User: How does a binder grip a surface where greasy side chains lie among charged ones and exposed backbone, given that burying polar groups costs them their water? The target is a toxin-activating lysine-acyltransferase from Methylobacterium, and the binder is a nanobody.

Target sequence: MIETMADAAISSDLKLVQLPDANTAVGLAVRFMSGRTAYAELPFGSWSSAICNQVGRGHYAFVTDNTDKVVGYAGWAMTPEAKAEAWADQGVELSDAECREGDCLIMNTWIADTPAVHRFLVDAVRAGARDKKTIYFRRVYDDGRRRVVRIAVNEFVTGHLERNVEAALSAATQDAPLYNH

Starting nanobody: EVQLVESGGGLVQPGGSLRLSCAASGFFGLINVIAWFRQAPGKEREGVSGINTGDGSTYYADSVKGRFTISSDNAKNTVYLQMNSLRPEDTAVYYCARALVLSNNPLIPENYGYWGKGTLVTVSS

The predicted pose of the binder on its target:
Amino acid sequence: MIETMADAAISSDLKLVQLPDANTAVGLAVRFMSGRTAYAELPFGSWSSAICNQVGRGHYAFVTDNTDKVVGYAGWAMTPEAKAEAWADQGVELSDAECREGDCLIMNTWIADTPAVHRFLVDAVRAGARDKKTIYFRRVYDDGRRRVVRIAVNEFVTGHLERNVEAALSAATQDAPLYNH
Amino acid sequence: EVQLVESGGGLVQPGGSLRLSCAASGFFGLINVIAWFRQAPGKEREGVSGINTGDGSTYYADSVKGRFTISSDNAKNTVYLQMNSLRPEDTAVYYCARALVLSNNPLIPENYGYWGKGTLVTVSS
């Protein structure tokens, strides 16, 4: 009987990484994003300010491959539920101070160069967010429509619901800032 | 403004016990690994034990398995290292640290970027 070892090999080439120096991390993130079609026509001050805040809070991670090339980025906020719902329902902008702590995650920025990087980030959020209540994503479509996806953490970690949640995440987490459109 | 503050070190006889605490503040991330490292005089810093506070996974160096237990109290942002059956070779300055890199080997010091100042553990008759 031969068993597949695929699960053991999936994450071996990818790493989550933060940098010791925040200014270096901001520079790397800006370099990673500034050449992308999704960012090319967005106001630089808006998305770069979000990156500065995420990095300053420590609410970010790069994904690197086995050559240490950056192939992904995730940035987030942590908020109490009331503030996350006001943001989601009413479009209320949150200050940096309002994003520092809480039992909800808002995934502001999500960039994955390949489906494998996307899956790695999903798995990382699943592992890292187990003590949170709700994860929020907001997608801004080309026509200006906004759609908030709310994912209860218990749904996010179950295998059956995981496949449905991943499909919703892929639809919501296109290569663009989640709030900067 | 990530800070890690160790406490609980001291002098203990062989076979005794100590519990170290690591108060961690100013963080949440997808890289939720806190680990203990130790450095004896004249030796390199070595990994002792680590915990992923996000999923509860724990890791131990072979030299401490069965004697040391790592745990977390996420409500207090505190990680504990319970050290039992202490031996003279456990004498070291113990540091807690927060990972900057999530990898399959969490006891590599080069993957850590935030370090406490250390707490001295002396195991002596």

Reply: It has to offer both nonpolar packing and hydrogen-bond partners. Here the nanobody's CDR3 runs along target residues Lys15 to Pro20, CDR1 reaches Trp76, Met78 and the helix bearing Ala124 and Val125, and CDR2 lies near Ala127 and Arg130. Numbering is sequential along each chain, with no antibody scheme. Every structure and outcome here is computed, with no laboratory measurement behind it.

User: The first round is G54N. Binder Gly54, in CDR2, only grazes target Ala127 and Arg130. Which is predicted to bind more tightly, the variant or the starting design?

Reply: Neither; they look equivalent. Asn54 packs against Ala127 and Gly128 and makes a backbone hydrogen bond with Arg130, but the added contacts bring no evident gain. The starting design remains the incumbent.

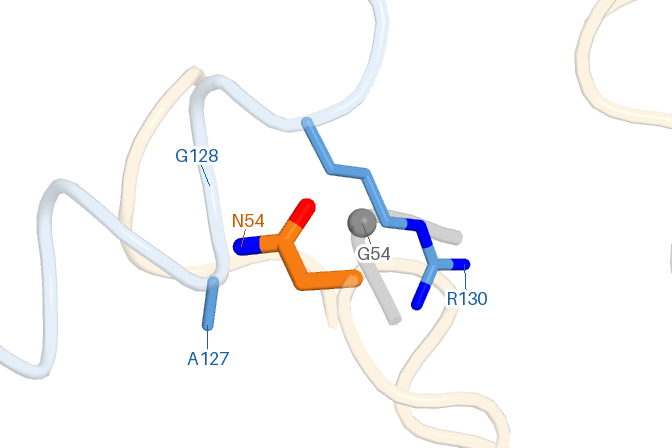
G54N beside target Ala127, Gly128 and Arg130, with the old side chain gray, the new one orange and target residues blue. Dashes in these pictures mark polar contacts in a single prediction; the text goes by what most predictions agree on, which may be fewer bonds.

User: Binder Leu100, in CDR3, pairs backbone to backbone with target Gln18 and packs against Gln18 and Pro20. How would binding shift with L100Y?

Reply: It is predicted to weaken, so Leu100 stays. The variant has no reliable pose from which to read contacts. Tyrosine's long, flat ring may suit this spot less well than compact leucine.

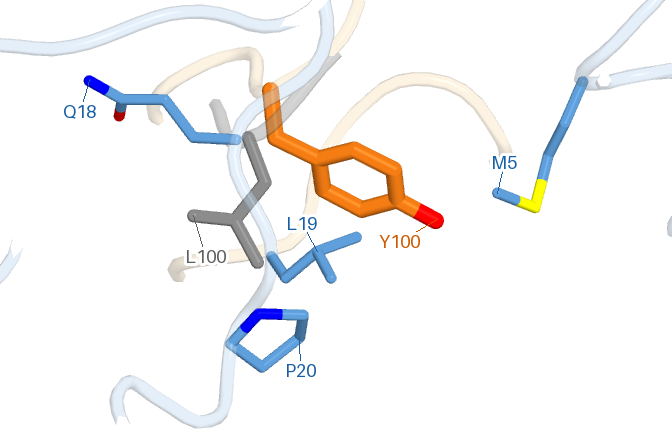
L100Y with target Met5, Gln18, Leu19 and Pro20.

User: Binder Thr53 in CDR2 and Asn111 in CDR3 have no lasting contact with the target. Does T53L+N111D help or hurt?

Reply: It helps predicted binding, and the pair enters the incumbent. Neither new residue holds a contact, though binder Phe27 now packs against target Gly58. An indirect effect on the loops is possible, but neither replacement can be credited alone.

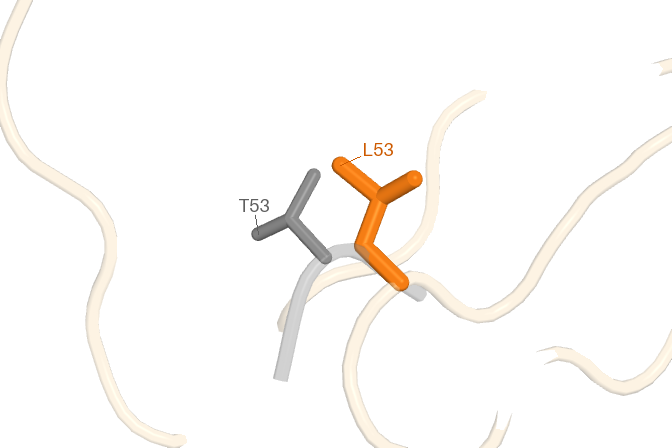
T53L, with no target residue near enough to draw.

User: Binder Leu30, in CDR1, packs against target Trp76, Ala124 and Val125. Would L30M count as affinity maturation?

Reply: No, predicted affinity falls sharply, and no dependable pose emerges. Methionine is also nonpolar, but it is unbranched and more flexible, so this patch between strand and helix seems to need a particular shape. Leu30 is kept.

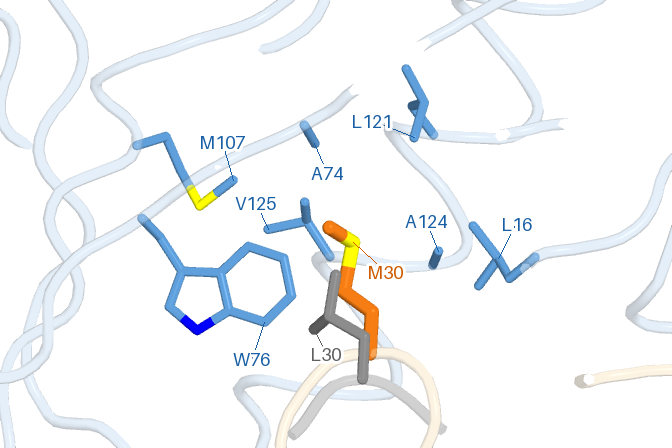
L30M among target Leu16, Ala74, Trp76, Met107, Leu121, Ala124 and Val125.

User: In CDR3, binder Leu102 packs against target Leu16 and pairs with its backbone, while Asn104 brushes target Ser12. Does L102F+N104E bind more tightly or more loosely than the incumbent?

Reply: Much more loosely, by prediction, and it is dropped. The variant cannot be placed with confidence. A ring might crowd the backbone pairing, or glutamate might be repelled by nearby target Asp13, but the two effects cannot be separated.

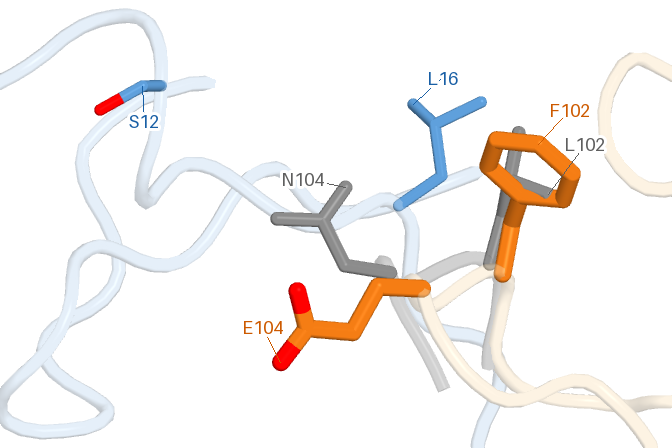
L102F+N104E with target Ser12 and Leu16.

User: Binder Ser103, in CDR3, rests against target Lys15. If the incumbent acquires S103G, which way does binding move?

Reply: Upward, in the prediction, so Gly103 is carried forward. It hardly reaches Lys15, and the contact between binder Phe27 and target Gly58 disappears, so contacts do not explain the gain. Glycine allows backbone angles that other residues disfavor, which may ease the loop as it leaves the target strand.

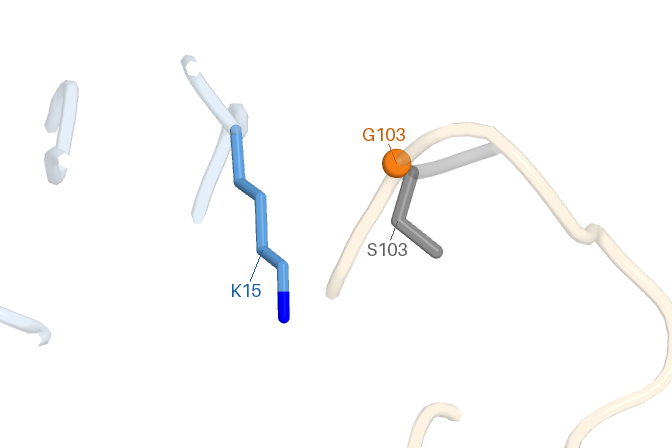
S103G beside target Lys15.

User: Binder Gly54 still only skims target Ala127 and Arg130. Between G54A and the incumbent, which binds more tightly?

Reply: They are predicted to be about equal, and the incumbent stands. The new methyl group packs against Ala127. As with asparagine, there seems to be room for a small side chain but little reward for it.

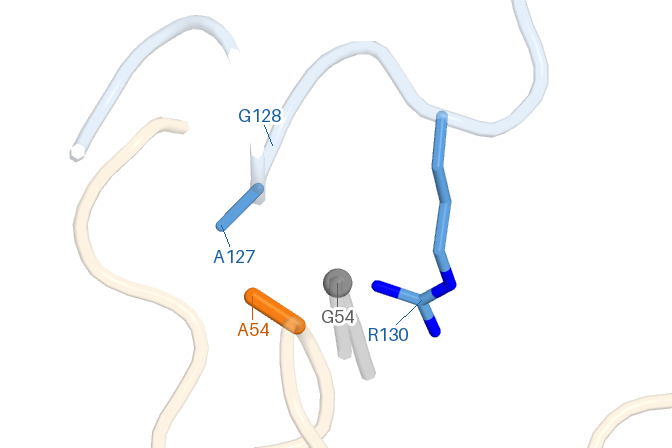
G54A with target Ala127, Gly128 and Arg130.

User: What would L100S do to binding, given binder Leu100's backbone pairing with target Gln18 and its packing against Gln18 and Pro20?

Reply: It is predicted to weaken it greatly, so it is set aside. Ser100 keeps the backbone bond and still touches Gln18, but no longer reaches Pro20. This suggests that the pairing needs support from a nonpolar side chain covering the proline ring.

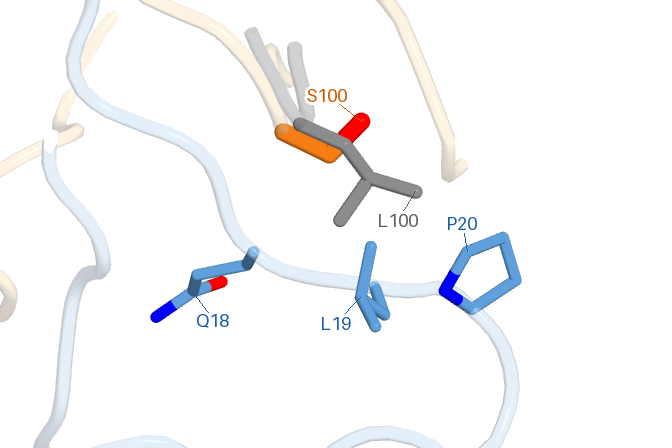
L100S with target Gln18, Leu19 and Pro20.

User: Binder Phe27, in CDR1, now has no stable target contact, and Gly54 lightly touches target Ala127 and Arg130. Does F27W+G54N hurt or help?

Reply: It is predicted to help, and both replacements join the incumbent. Trp27 finds no steady partner, while Asn54 again packs against Ala127 and Gly128 and makes its backbone hydrogen bond with Arg130. G54N alone was neutral in the starting design, so the gain could come from tryptophan, from the combination, or from asparagine in its changed background.

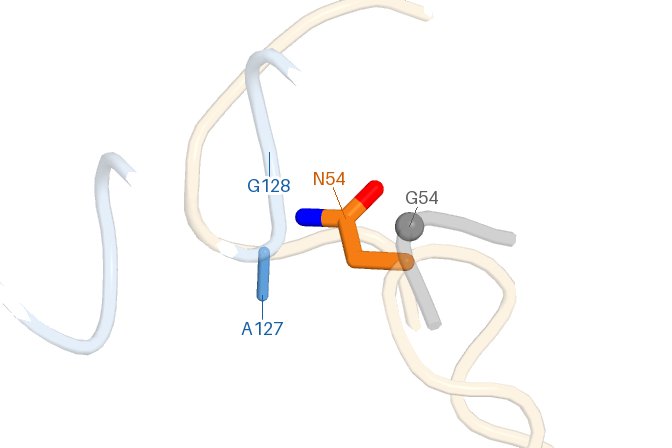
G54N with target Ala127 and Gly128.

User: Binder Pro106, in CDR3, makes no regular contact with the target. Would P106F mature affinity?

Reply: No, predicted affinity stays flat, and Pro106 remains. Phe106 does not engage the target either, so its extra nonpolar surface apparently goes unused.

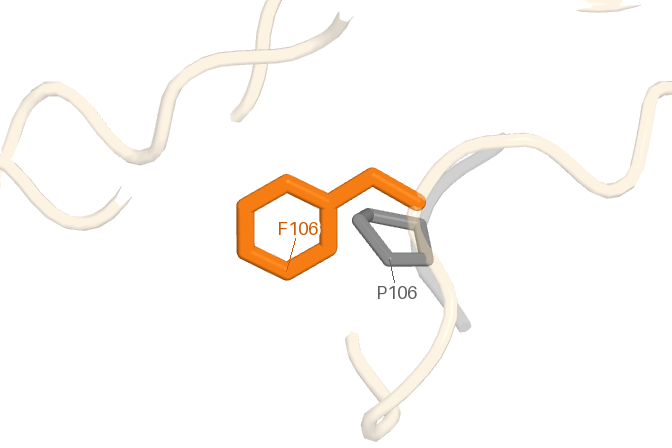
P106F, with no target residue close enough to show.

User: Binder Leu30 sits against target Trp76, Ala124 and Val125, and Asp55 in CDR2 grazes target Ala127 and Arg130. Is L30E+D55N a tighter or looser binder?

Reply: Far looser, as modelled, with no trustworthy pose, so the incumbent holds. Putting a carboxylate against nonpolar residues would cost it water without supplying a partner. That and the methionine result make L30E the likelier cause, although D55N may contribute.

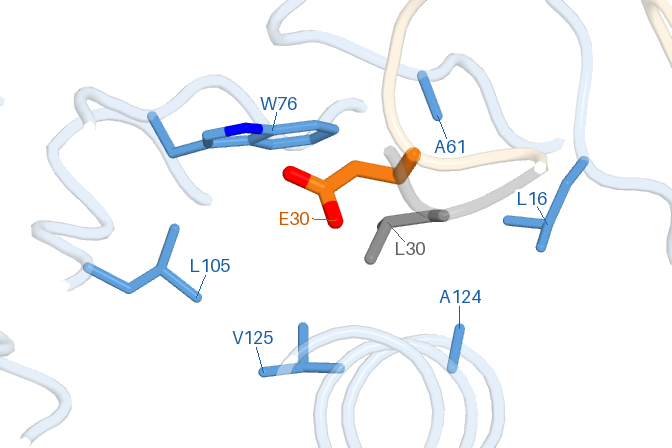
L30E, laid onto the earlier design's pose, with target Leu16, Ala61, Trp76, Leu105, Ala124 and Val125.

User: Binder Val101, in CDR3, packs against target Lys15 and Val17, and Asp55 still just reaches target Ala127 and Arg130. Where does binding go with D55L+V101S?

Reply: Steeply downward, by prediction, and neither is kept. Leu55 packs against Ala127, but Ser101 touches only Val17, and binder Leu102 loses its packing against target Leu16. Valine favors strand geometry and can cover the nonpolar stem of lysine, so its loss may loosen this stretch. Removing the negative charge near Arg130 could also matter.

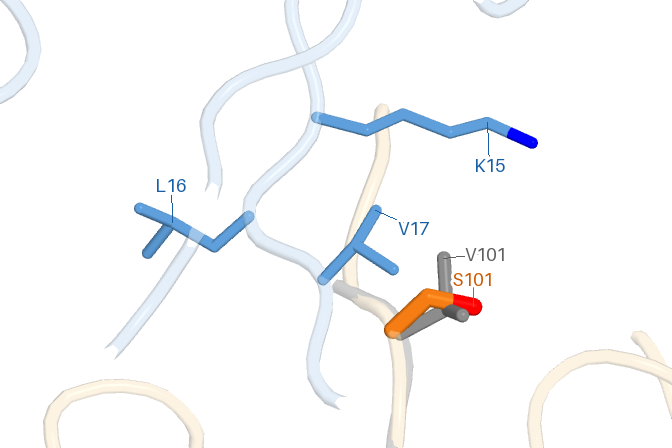
V101S with target Lys15, Leu16 and Val17.

User: Take L30Y, again replacing the binder leucine that lies against target Trp76, Ala124 and Val125. Which binds more tightly, this variant or the incumbent?

Reply: The incumbent, by a wide predicted margin. The variant settles into no convincing pose. Tyrosine may be too bulky, and since flexible and charged substitutes also fare badly, a close fit to leucine's branched shape is the simplest inference.

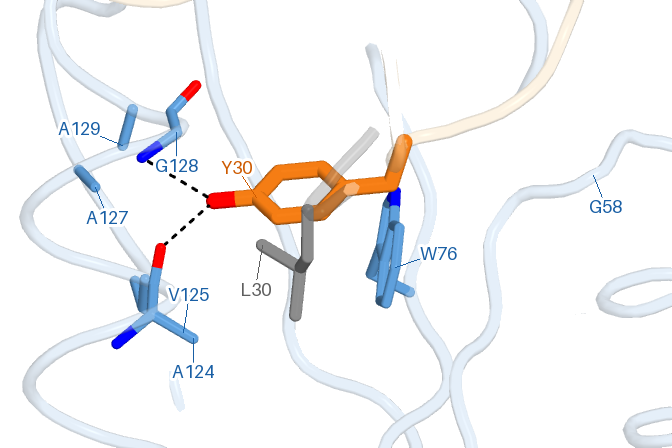
L30Y with target Gly58, Trp76, Ala124, Val125, Ala127, Gly128 and Ala129.

User: Binder Leu102 packs and pairs with target Leu16. In the present incumbent, Asn104 packs against target Ser12 and hydrogen-bonds to its backbone. How would L102S+N104L shift binding?

Reply: It is expected to weaken, so both original residues stay. Ser102 keeps the pairing and contact with Leu16 and adds a hydrogen bond to its backbone. Leu104, however, loses Ser12, and binder Asn54 loses its contacts with target Gly128 and Arg130. Reduced nonpolar bulk at 102 or the missing amide at 104 could be responsible.

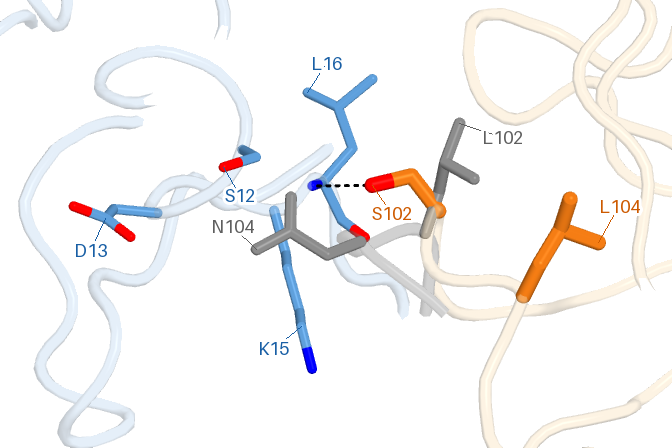
L102S+N104L with target Ser12, Asp13, Lys15 and Leu16.

User: Neither binder Leu53 nor Pro106 holds a contact with the target. Does L53I+P106F help or hurt?

Reply: Neither, in the prediction, and the incumbent is unchanged. Ile53 makes a backbone hydrogen bond with target Arg130, while Phe106 again finds no partner. Since P106F was neutral alone, the isoleucine and its new bond probably add little.

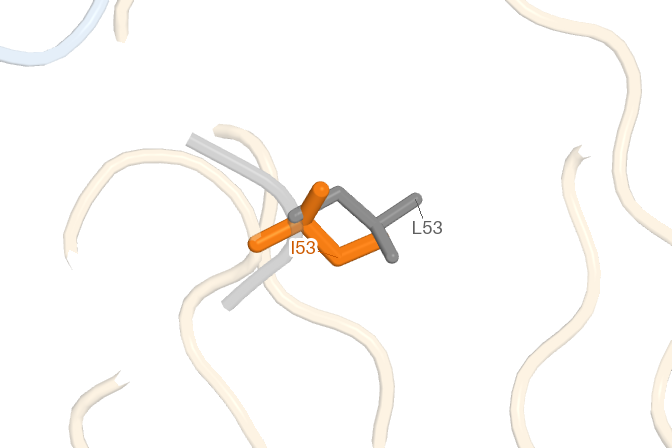
L53I, with no target residue within drawing range.

User: Would L100Y mature affinity in the current incumbent, where binder Leu100 still pairs with target Gln18 and packs against Gln18 and Pro20?

Reply: No, it erodes predicted affinity severely, and leucine stays. This time there is a pose, and Tyr100 keeps the backbone bond and both packing partners, so the contacts do not account for the loss. Taken with serine, it suggests that the position needs leucine's size and shape, and that merely reaching Pro20 is insufficient.

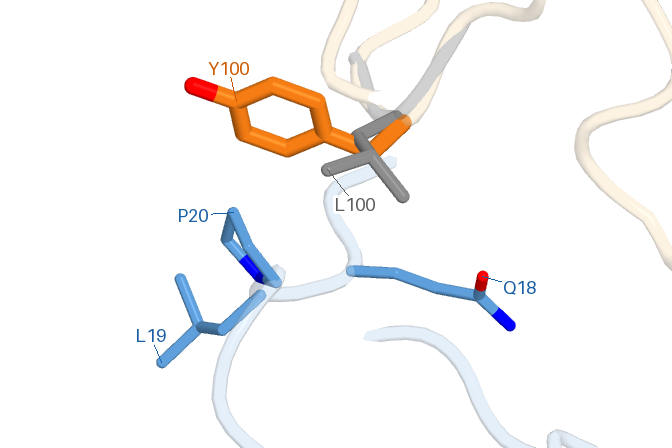
L100Y with target Gln18, Leu19 and Pro20.

User: Binder Phe28, in CDR1, packs against target Met78. Does F28M bind more tightly or more loosely?

Reply: It is predicted to bind about as well, and Phe28 is retained. Met28 has no persistent target contact, which suggests that packing against Met78 contributes little.

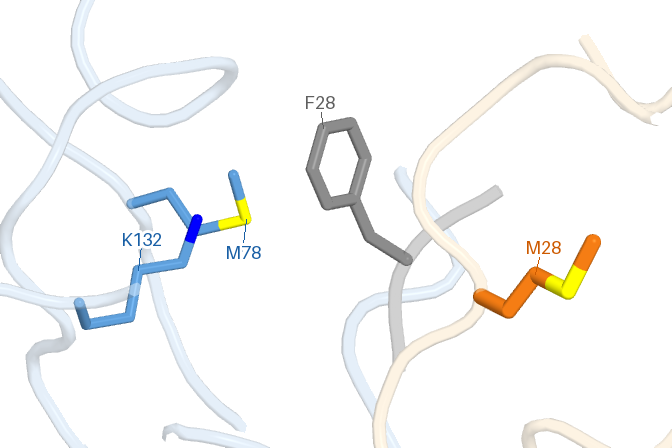
F28M with target Met78 and Lys132.

User: Which design is best overall?

Reply: The one carrying F27W+T53L+G54N+S103G+N111D. It is predicted to bind far better than the start, and its interface is modelled with confidence.

Final nanobody: EVQLVESGGGLVQPGGSLRLSCAASGWFGLINVIAWFRQAPGKEREGVSGINLNDGSTYYADSVKGRFTISSDNAKNTVYLQMNSLRPEDTAVYYCARALVLGNNPLIPEDYGYWGKGTLVTVSS

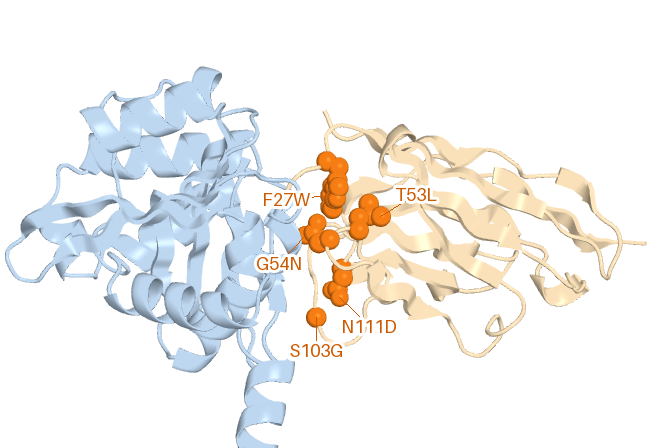
The whole final complex, with the target pale blue, the binder pale orange and side chains that differ from the start as orange spheres.

User: What does this target want from a binder?

Reply: The predictions favor two anchors. One is binder Leu30, a branched nonpolar side chain against target Trp76, Ala124 and Val125. The other is binder Leu100, Val101 and Leu102, which pair with the backbone of target Gln18 and Leu16 while laying aliphatic side chains along Lys15 to Pro20. The evidence is firmest for positions 30 and 100, because 101 and 102 were changed only alongside other residues. Binder Ile31 also packs against this stretch but is untested.

Next to that segment, the predictions favor glycine at binder position 103 and, less certainly, asparagine at 104 to hydrogen-bond with target Ser12. Positions 28, 53, 54 and 106 tolerate the alternatives tried, and extra contacts there do not reliably improve predicted binding.

The computed gains all come from replacements outside the anchors. Within the anchors, the predictions argue against aromatic rings, a flexible or charged substitute for Leu30, and shrinking the aliphatic side chains to serine.